# Minibinder design review: a Bradyrhizobium gamma-glutamylcyclotransferase family protein

Target sequence: MPHVFVFGTLKRGRPLHKCGLDGALLLGEYRTVERFPLVIAGPWFAPMMFNEPSCGHWITGEVYRIDAYRLQKLDRLESLGKPGNFRVAIDVVPVSLGQTVRAFAYMKSRDLAEAAYHSDLLERYEDDRFVAPWRR

Starting binder sequence: NRSDNLYRVIIRDKETGEEFYLEAEDGESLFSELMDFLDEYFPDPNGPSYSFKFYDDDGELVDALD

Structure prediction before any mutation:
Amino acid sequence: MPHVFVFGTLKRGRPLHKCGLDGALLLGEYRTVERFPLVIAGPWFAPMMFNEPSCGHWITGEVYRIDAYRLQKLDRLESLGKPGNFRVAIDVVPVSLGQTVRAFAYMKSRDLAEAAYHSDLLERYEDDRFVAPWRR
Amino acid sequence: NRSDNLYRVIIRDKETGEEFYLEAEDGESLFSELMDFLDEYFPDPNGPSYSFKFYDDDGELVDALD
């Protein structure tokens, strides 16, 4: 049963959570073992994590346990297969006491930022400007 | 009351030319229905391809997959 680490619009209370993870098993709040750059970027104010380990911060997010059907749904939602969108396996640890978990995370290339950066490097996604696909 | 208050999406099976129509009163619900539809009817990433056009309640194109 795969795990997914979500740090952006898929987190509870964020615009894509219901579409992507409604009914999935939440394991709790986690933090990445490696540092990664997380920013708000692009024309739709999207949270983007770049696959550049050892840059930026330890990123706080959530881990869900999912099945293969849910993983396929998330891949579609996160535009896997389109240029600049990647599913990457990373190590995450609970913010509480607990074991390291290997989880999928959805990262983007810097090309998708389109030179439109709207934040400094972040530790946690708290921005509220994201423009959902149905409001563009 | 607005008479044209529906979001709409047209999905096209590129292999057969068949078109599918979904609609809903709000965009979040329609987007969720679109994702569910695609998972049911086009589940294989290596299978038949599709396109879609997603329209808001004013009839403006707001998202697409070609």

Binding was never measured; every structure and effect described here is a computational prediction.

## 1. Positions 38, 42 and 62

Changing binder Leu38 to Val, Phe42 to Val and Val62 to Leu was predicted to destabilize the complex severely. In the parent, here the starting design, Leu38 lay against target Arg76, the Phe42 backbone hydrogen-bonded to that arginine, and Val62 met target Arg136. The mutant could not be placed reliably, so the responsible substitution remained unknown.

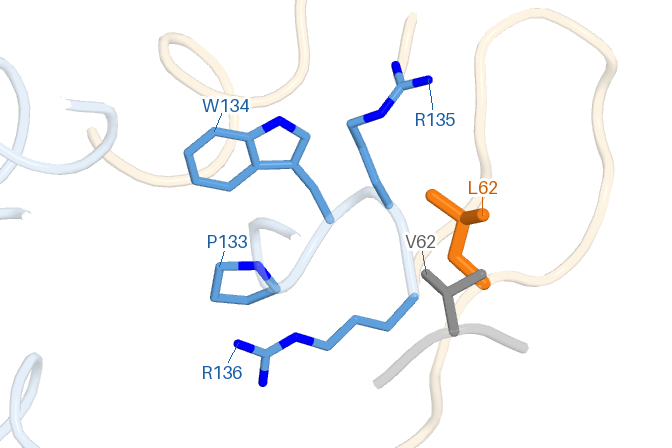
Val62 to Leu near target Pro133, Trp134, Arg135 and Arg136, with the old side chain gray, the new one orange and target residues blue. Only one of the repeated predictions is pictured each time, with dashes for its possible hydrogen bonds; a bond that most other predictions lack is treated as absent in the text.

## 2. Positions 28, 38 and 50

Glu28 to Ile, Leu38 to Arg and Tyr50 to Phe gave a far poorer predicted binder, with no dependable pose. The parent's Glu28 rested on target Trp134, while Leu38 and Tyr50 both engaged target Arg76. Arginine at 38 may have repelled that residue, and phenylalanine lacked the hydroxyl for Tyr50's hydrogen bond to it.

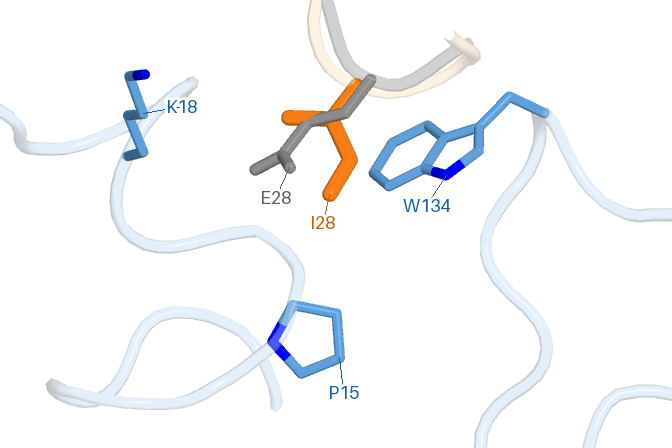
Glu28 to Ile, overlaid on the parent's pose, near target Pro15, Lys18 and Trp134.

## 3. Positions 39, 62 and 63

With Asp39 to Val, Val62 to Leu and Asp63 to Glu, computed binding went up sharply, and this mutant became the parent. On the binder helix, Val39 gave up a salt bridge to target Arg76 but nestled among target Tyr69, Gln72, Lys73 and Arg76, whose ring and aliphatic stems plausibly suited a nonpolar partner. On the fourth strand, Leu62 reached target Trp134 as well as Arg136, and Glu63 formed a salt bridge with the latter. Binder Ser32 and Asp36 gained hydrogen bonds to target Lys73 and Tyr69, respectively, while Tyr50 lost its own. No single substitution could be credited.

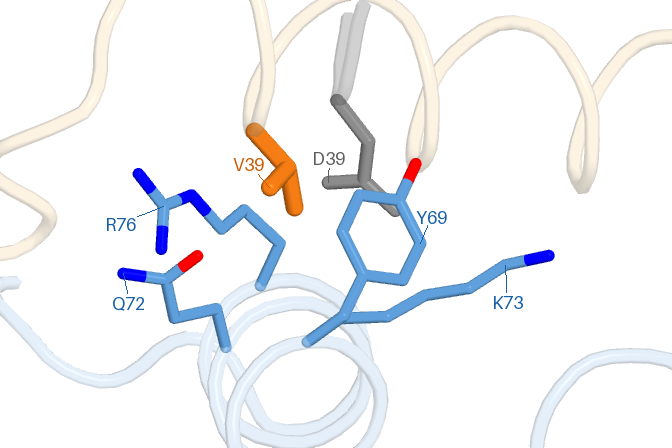
Asp39 to Val among target Tyr69, Gln72, Lys73 and Arg76.

## 4. Positions 7, 42 and 63

The mutant carrying Tyr7 to Phe, Phe42 to Leu and Glu63 to Asp greatly underperformed in silico. Leu42 kept the backbone hydrogen bond to target Arg76, but Asp63 only grazed target Arg136. Binder Pro43 and Pro45 also lost target Arg76, and Phe54 left target Trp134, suggesting a disturbance wider than the missing salt bridge.

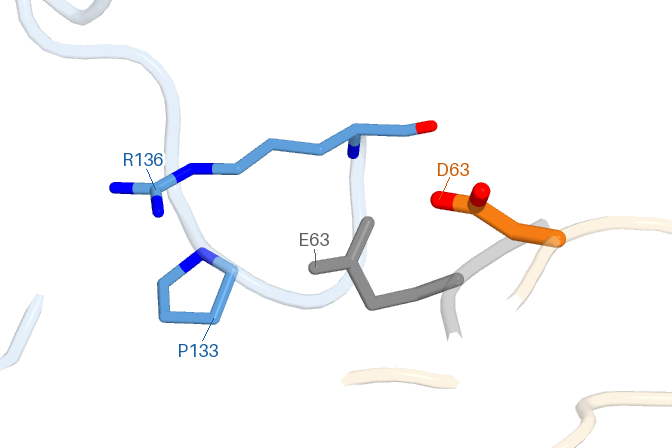
Glu63 to Asp near target Pro133 and Arg136, with the parent overlaid on the mutant's pose.

## 5. Positions 7, 28 and 31

Tyr7 to Ser, Glu28 to Gln and Phe31 to Ile had a strongly negative predicted effect. In the parent, Glu28 contacted target Lys18 and Trp134, and Phe31 lay against target Leu77, Pro133 and Trp134. Isoleucine may have covered that hydrophobic patch less well than a ring, though no reliable pose emerged to confirm it.

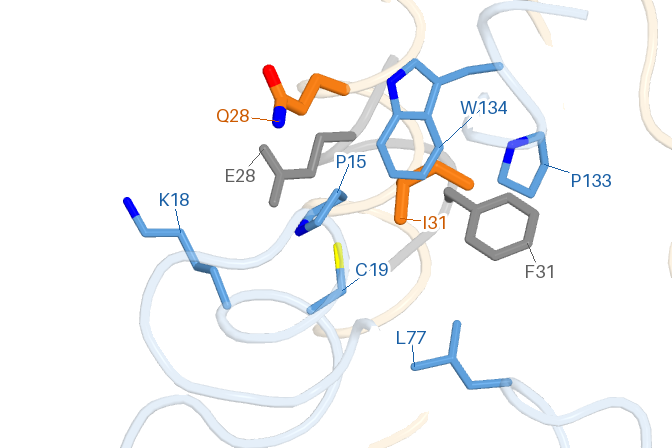
Glu28 to Gln and Phe31 to Ile near target Lys18, Leu77, Pro133 and Trp134.

## 6. Positions 31, 32 and 39

After Phe31 to Tyr, Ser32 to Asp and Val39 to Asp, computed binding fell steeply and the binder's placement became uncertain. The parent's Ser32 touched target Cys19 and hydrogen-bonded to target Lys73, while Val39 sat against the target helix. Partly burying new carboxylates at these sites may have been costly.

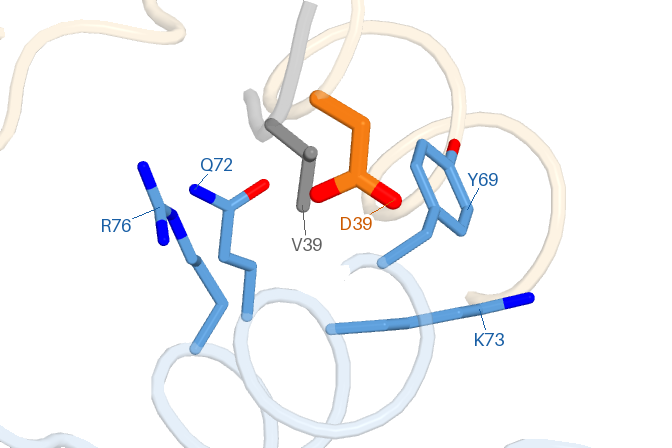
Val39 to Asp, overlaid on the parent's pose, among target Tyr69, Gln72, Lys73 and Arg76.

## 7. Positions 41, 48 and 63

Tyr41 to Lys, Pro48 to Tyr and Glu63 to Asp were together predicted to stabilize the complex, and all were carried into the new parent. Lys41 made no persistent contact, and Tyr48 only brushed target Gly81 and Lys82. However, binder Tyr50 and Asp66 gained backbone hydrogen bonds to target Lys82, perhaps because removing proline let the loop adjust, although binder Lys14 also brought a like charge close. Unlike in mutant 4, Asp63 held the salt bridge to target Arg136, so its behavior apparently depended on the accompanying substitutions.

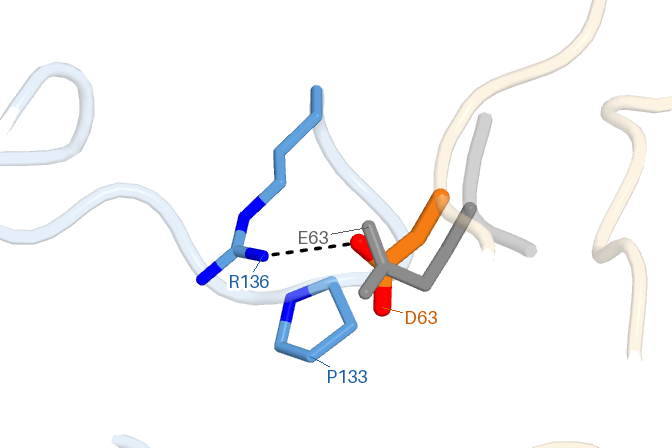
Glu63 to Asp beside target Pro133 and Arg136.

## 8. Positions 27, 31 and 32

Gly27 to Ala, Phe31 to Leu and Ser32 to Pro produced a much poorer predicted binder that lacked a credible pose. Proline could have distorted the helix, and it removed the hydroxyl available to target Lys73. Leucine also took away the ring that had met target Pro133 and Trp134.

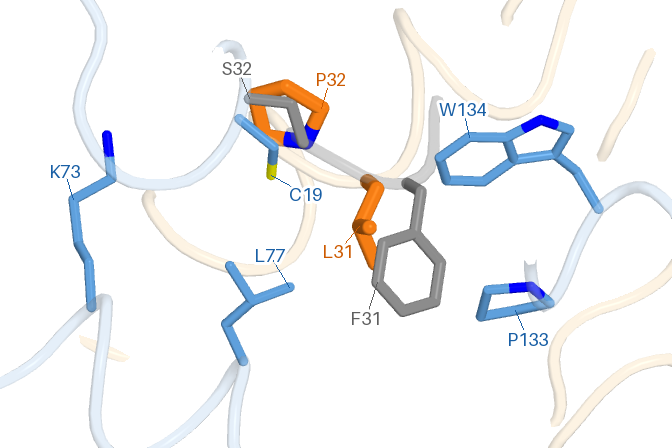
Phe31 to Leu and Ser32 to Pro near target Cys19, Lys73, Leu77, Pro133 and Trp134.

## 9. Positions 35, 46 and 47

Met35 to Leu, Asn46 to Leu and Gly47 to Lys left computed binding about level, and the parent was retained. Leu35 preserved methionine's packing against target Arg76 and Leu77, though not Lys73. In the binder loop, Leu46 reached target Leu80, while Lys47 found no lasting partner. The new packing may have offset the lost backbone hydrogen bonds to target Lys82.

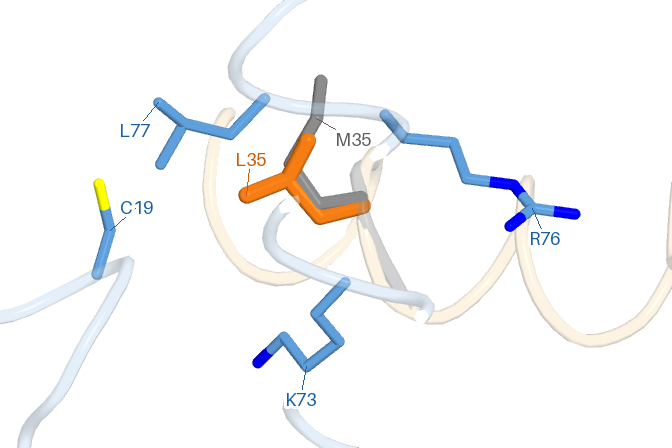
Met35 to Leu near target Cys19, Lys73, Arg76 and Leu77.

## 10. Positions 28, 31 and 65

The predicted effect of Glu28 to Gly, Phe31 to Tyr and Leu65 to His was roughly neutral, so none was kept. Gly28 gave up most of the contact with target Trp134, but Tyr31 retained target Pro133 and Trp134 and added Leu77, suggesting that either aromatic ring could fit. His65 lay against target Lys82 as leucine had.

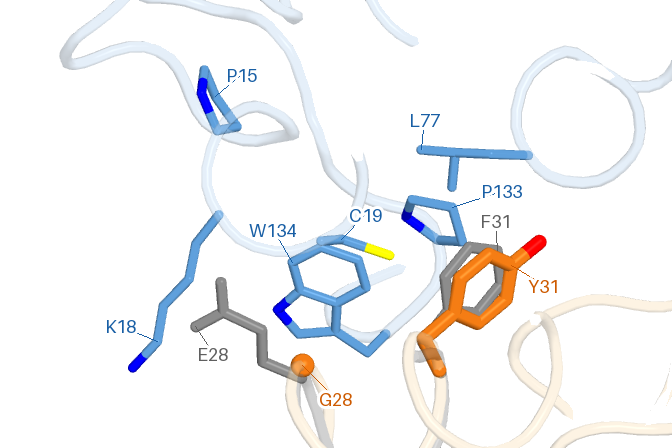
Phe31 to Tyr and Glu28 to Gly near target Lys18, Leu77, Pro133 and Trp134.

## 11. Positions 27, 35 and 39

Gly27 to His, Met35 to Ile and Val39 to Lys were predicted to destabilize the complex greatly, leaving no well-defined pose. The parent's Met35 and Val39 both leaned on target Lys73 and Arg76. Lysine there probably met charge repulsion, and beta-branched isoleucine may have suited position 35 less well than methionine or leucine.

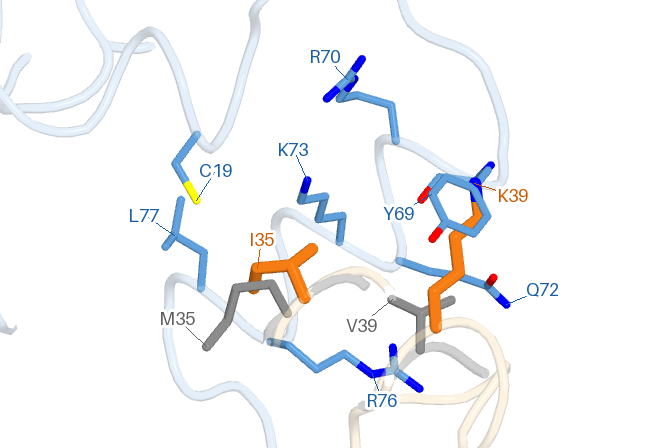
Val39 to Lys and Met35 to Ile, overlaid on the parent's pose, near target Tyr69, Gln72, Lys73, Arg76 and Leu77.

## 12. Positions 7, 36 and 43

With Tyr7 to Phe, Asp36 to Glu and Pro43 to Asn, the mutant underperformed badly in silico and could not be positioned with confidence. The parent's Asp36 made a hydrogen bond to target Tyr69 and a salt bridge to target Lys73, which a longer side chain might have strained. Replacing Pro43 may also have loosened the backbone that held target Arg76.

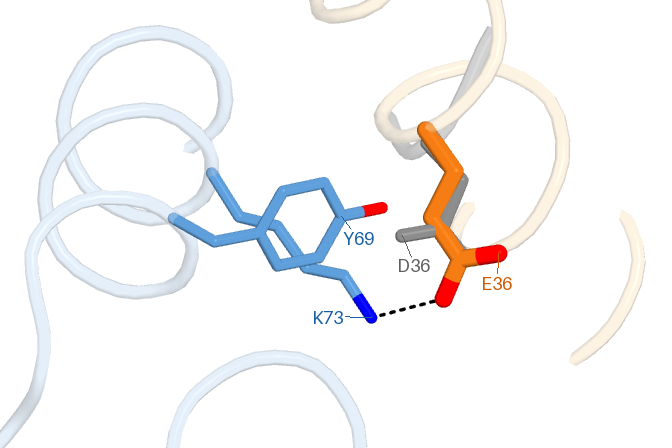
Asp36 to Glu beside target Tyr69 and Lys73.

## 13. Positions 35, 36 and 45

Met35 to Leu, Asp36 to Gln and Pro45 to Asn sent computed binding far down. Neutral Gln36 lost the salt bridge to target Lys73 and scarcely reached target Tyr69, and binder Ser32 lost its hydrogen bond too. New hydrogen bonds from Asn45 to target Arg76 and the target Leu80 backbone did not compensate. Since mutant 9 had tolerated Leu35, the other substitutions were likelier causes.

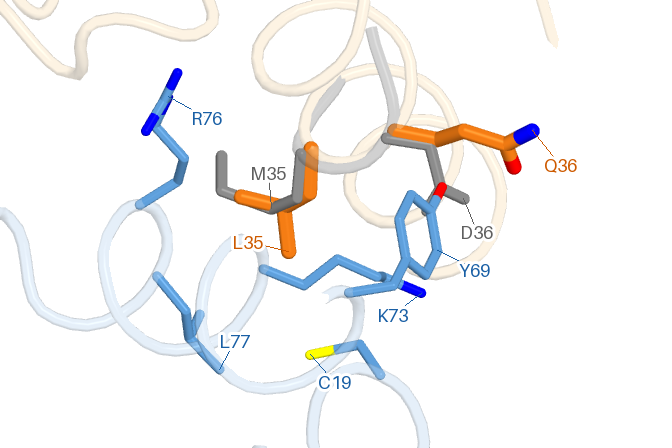
Met35 to Leu and Asp36 to Gln near target Tyr69, Lys73, Arg76 and Leu77.

## 14. Positions 31, 35 and 45

For Phe31 to Tyr, Met35 to Lys and Pro45 to Phe, the predicted effect was large and negative, with no trustworthy pose. Tyr31 had been accommodated in mutant 10. Suspicion fell instead on Lys35, a positive charge where methionine had met target Lys73, Arg76 and Leu77, and on bulky Phe45, where proline had fitted against target Arg76 and Leu80.

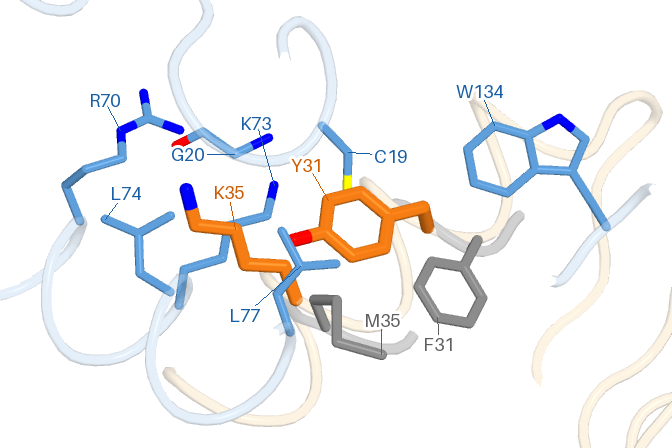
Met35 to Lys and Phe31 to Tyr, overlaid on the parent's pose, near target Cys19, Lys73, Leu77 and Trp134.

## 15. Positions 28, 38 and 50

Combining Glu28 to Tyr, Leu38 to Val and Tyr50 to Leu made a far poorer predicted binder, whose placement was unresolved. As in mutant 1, valine may have been too short to replace Leu38 against target Arg76. A ring at 28 could also have crowded target Trp134. Tyr50's link to target Lys82 was a backbone hydrogen bond, which said little about its side chain.

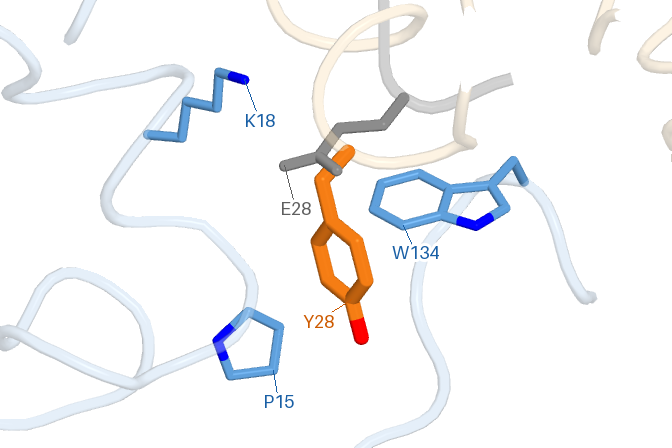
Glu28 to Tyr near target Pro15, Lys18 and Trp134.

## 16. Positions 5, 32 and 38

Asn5 to Gly, Ser32 to Arg and Leu38 to Glu lowered computed binding by a wide margin. Arg32 formed a salt bridge with target Asp22, but approached the like-charged target Lys18 and gave up the hydrogen bond to target Lys73. Glu38 made a backbone hydrogen bond to target Arg76, yet neither it nor binder Met35 packed against that residue, a plausible source of the loss. Position 5 had no stable contact before or after.

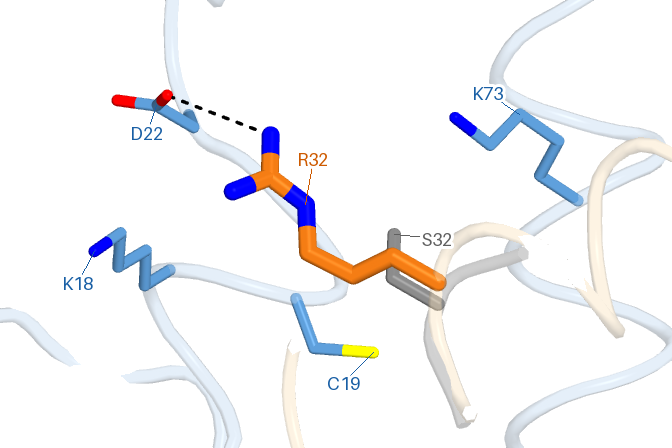
Ser32 to Arg near target Lys18, Cys19, Asp22 and Lys73.

## What the predictions favored

Mutant 7 was the best design, a far better predicted binder than the start, with a confidently modelled interface. It carried Asp39 to Val, Tyr41 to Lys, Pro48 to Tyr and Val62 to Leu, while position 63 had returned to Asp.

Final binder sequence: NRSDNLYRVIIRDKETGEEFYLEAEDGESLFSELMDFLVEKFPDPNGYSYSFKFYDDDGELLDALD

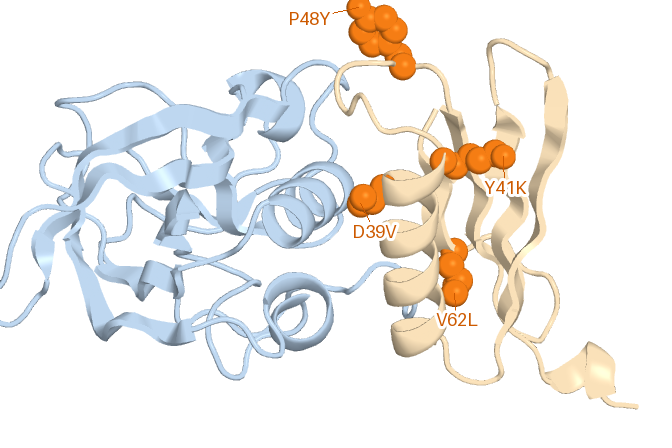
The final complex, with the target pale blue, the binder pale orange and side chains that differ from the start as orange spheres.

Because substitutions always came in groups, preferences at individual positions remained inferences. Against the target helix bearing Lys73, Arg76 and Leu77, the predictions favored a nonpolar binder face: Met or Leu at 35, Leu at 38 and Val at 39. Short polar side chains bordered it, with Ser32 and Asp36 engaging target Lys73 and Asp36 also reaching target Tyr69.

Along the target loop from Pro133 to Arg136, they favored an aromatic residue at binder position 31, hydrophobic support from Phe54 and Leu62, and an acid at 63 paired with target Arg136. Backbone hydrogen bonds to target Arg76 and Lys82 completed the interface, although those to Lys82 appeared replaceable.

The predictions disfavored mutants that put charge at binder positions 35, 38 or 39, shortened Leu38, removed the ring at 31, or replaced Ser32, Asp36 or the loop residues Phe42, Pro43 and Pro45.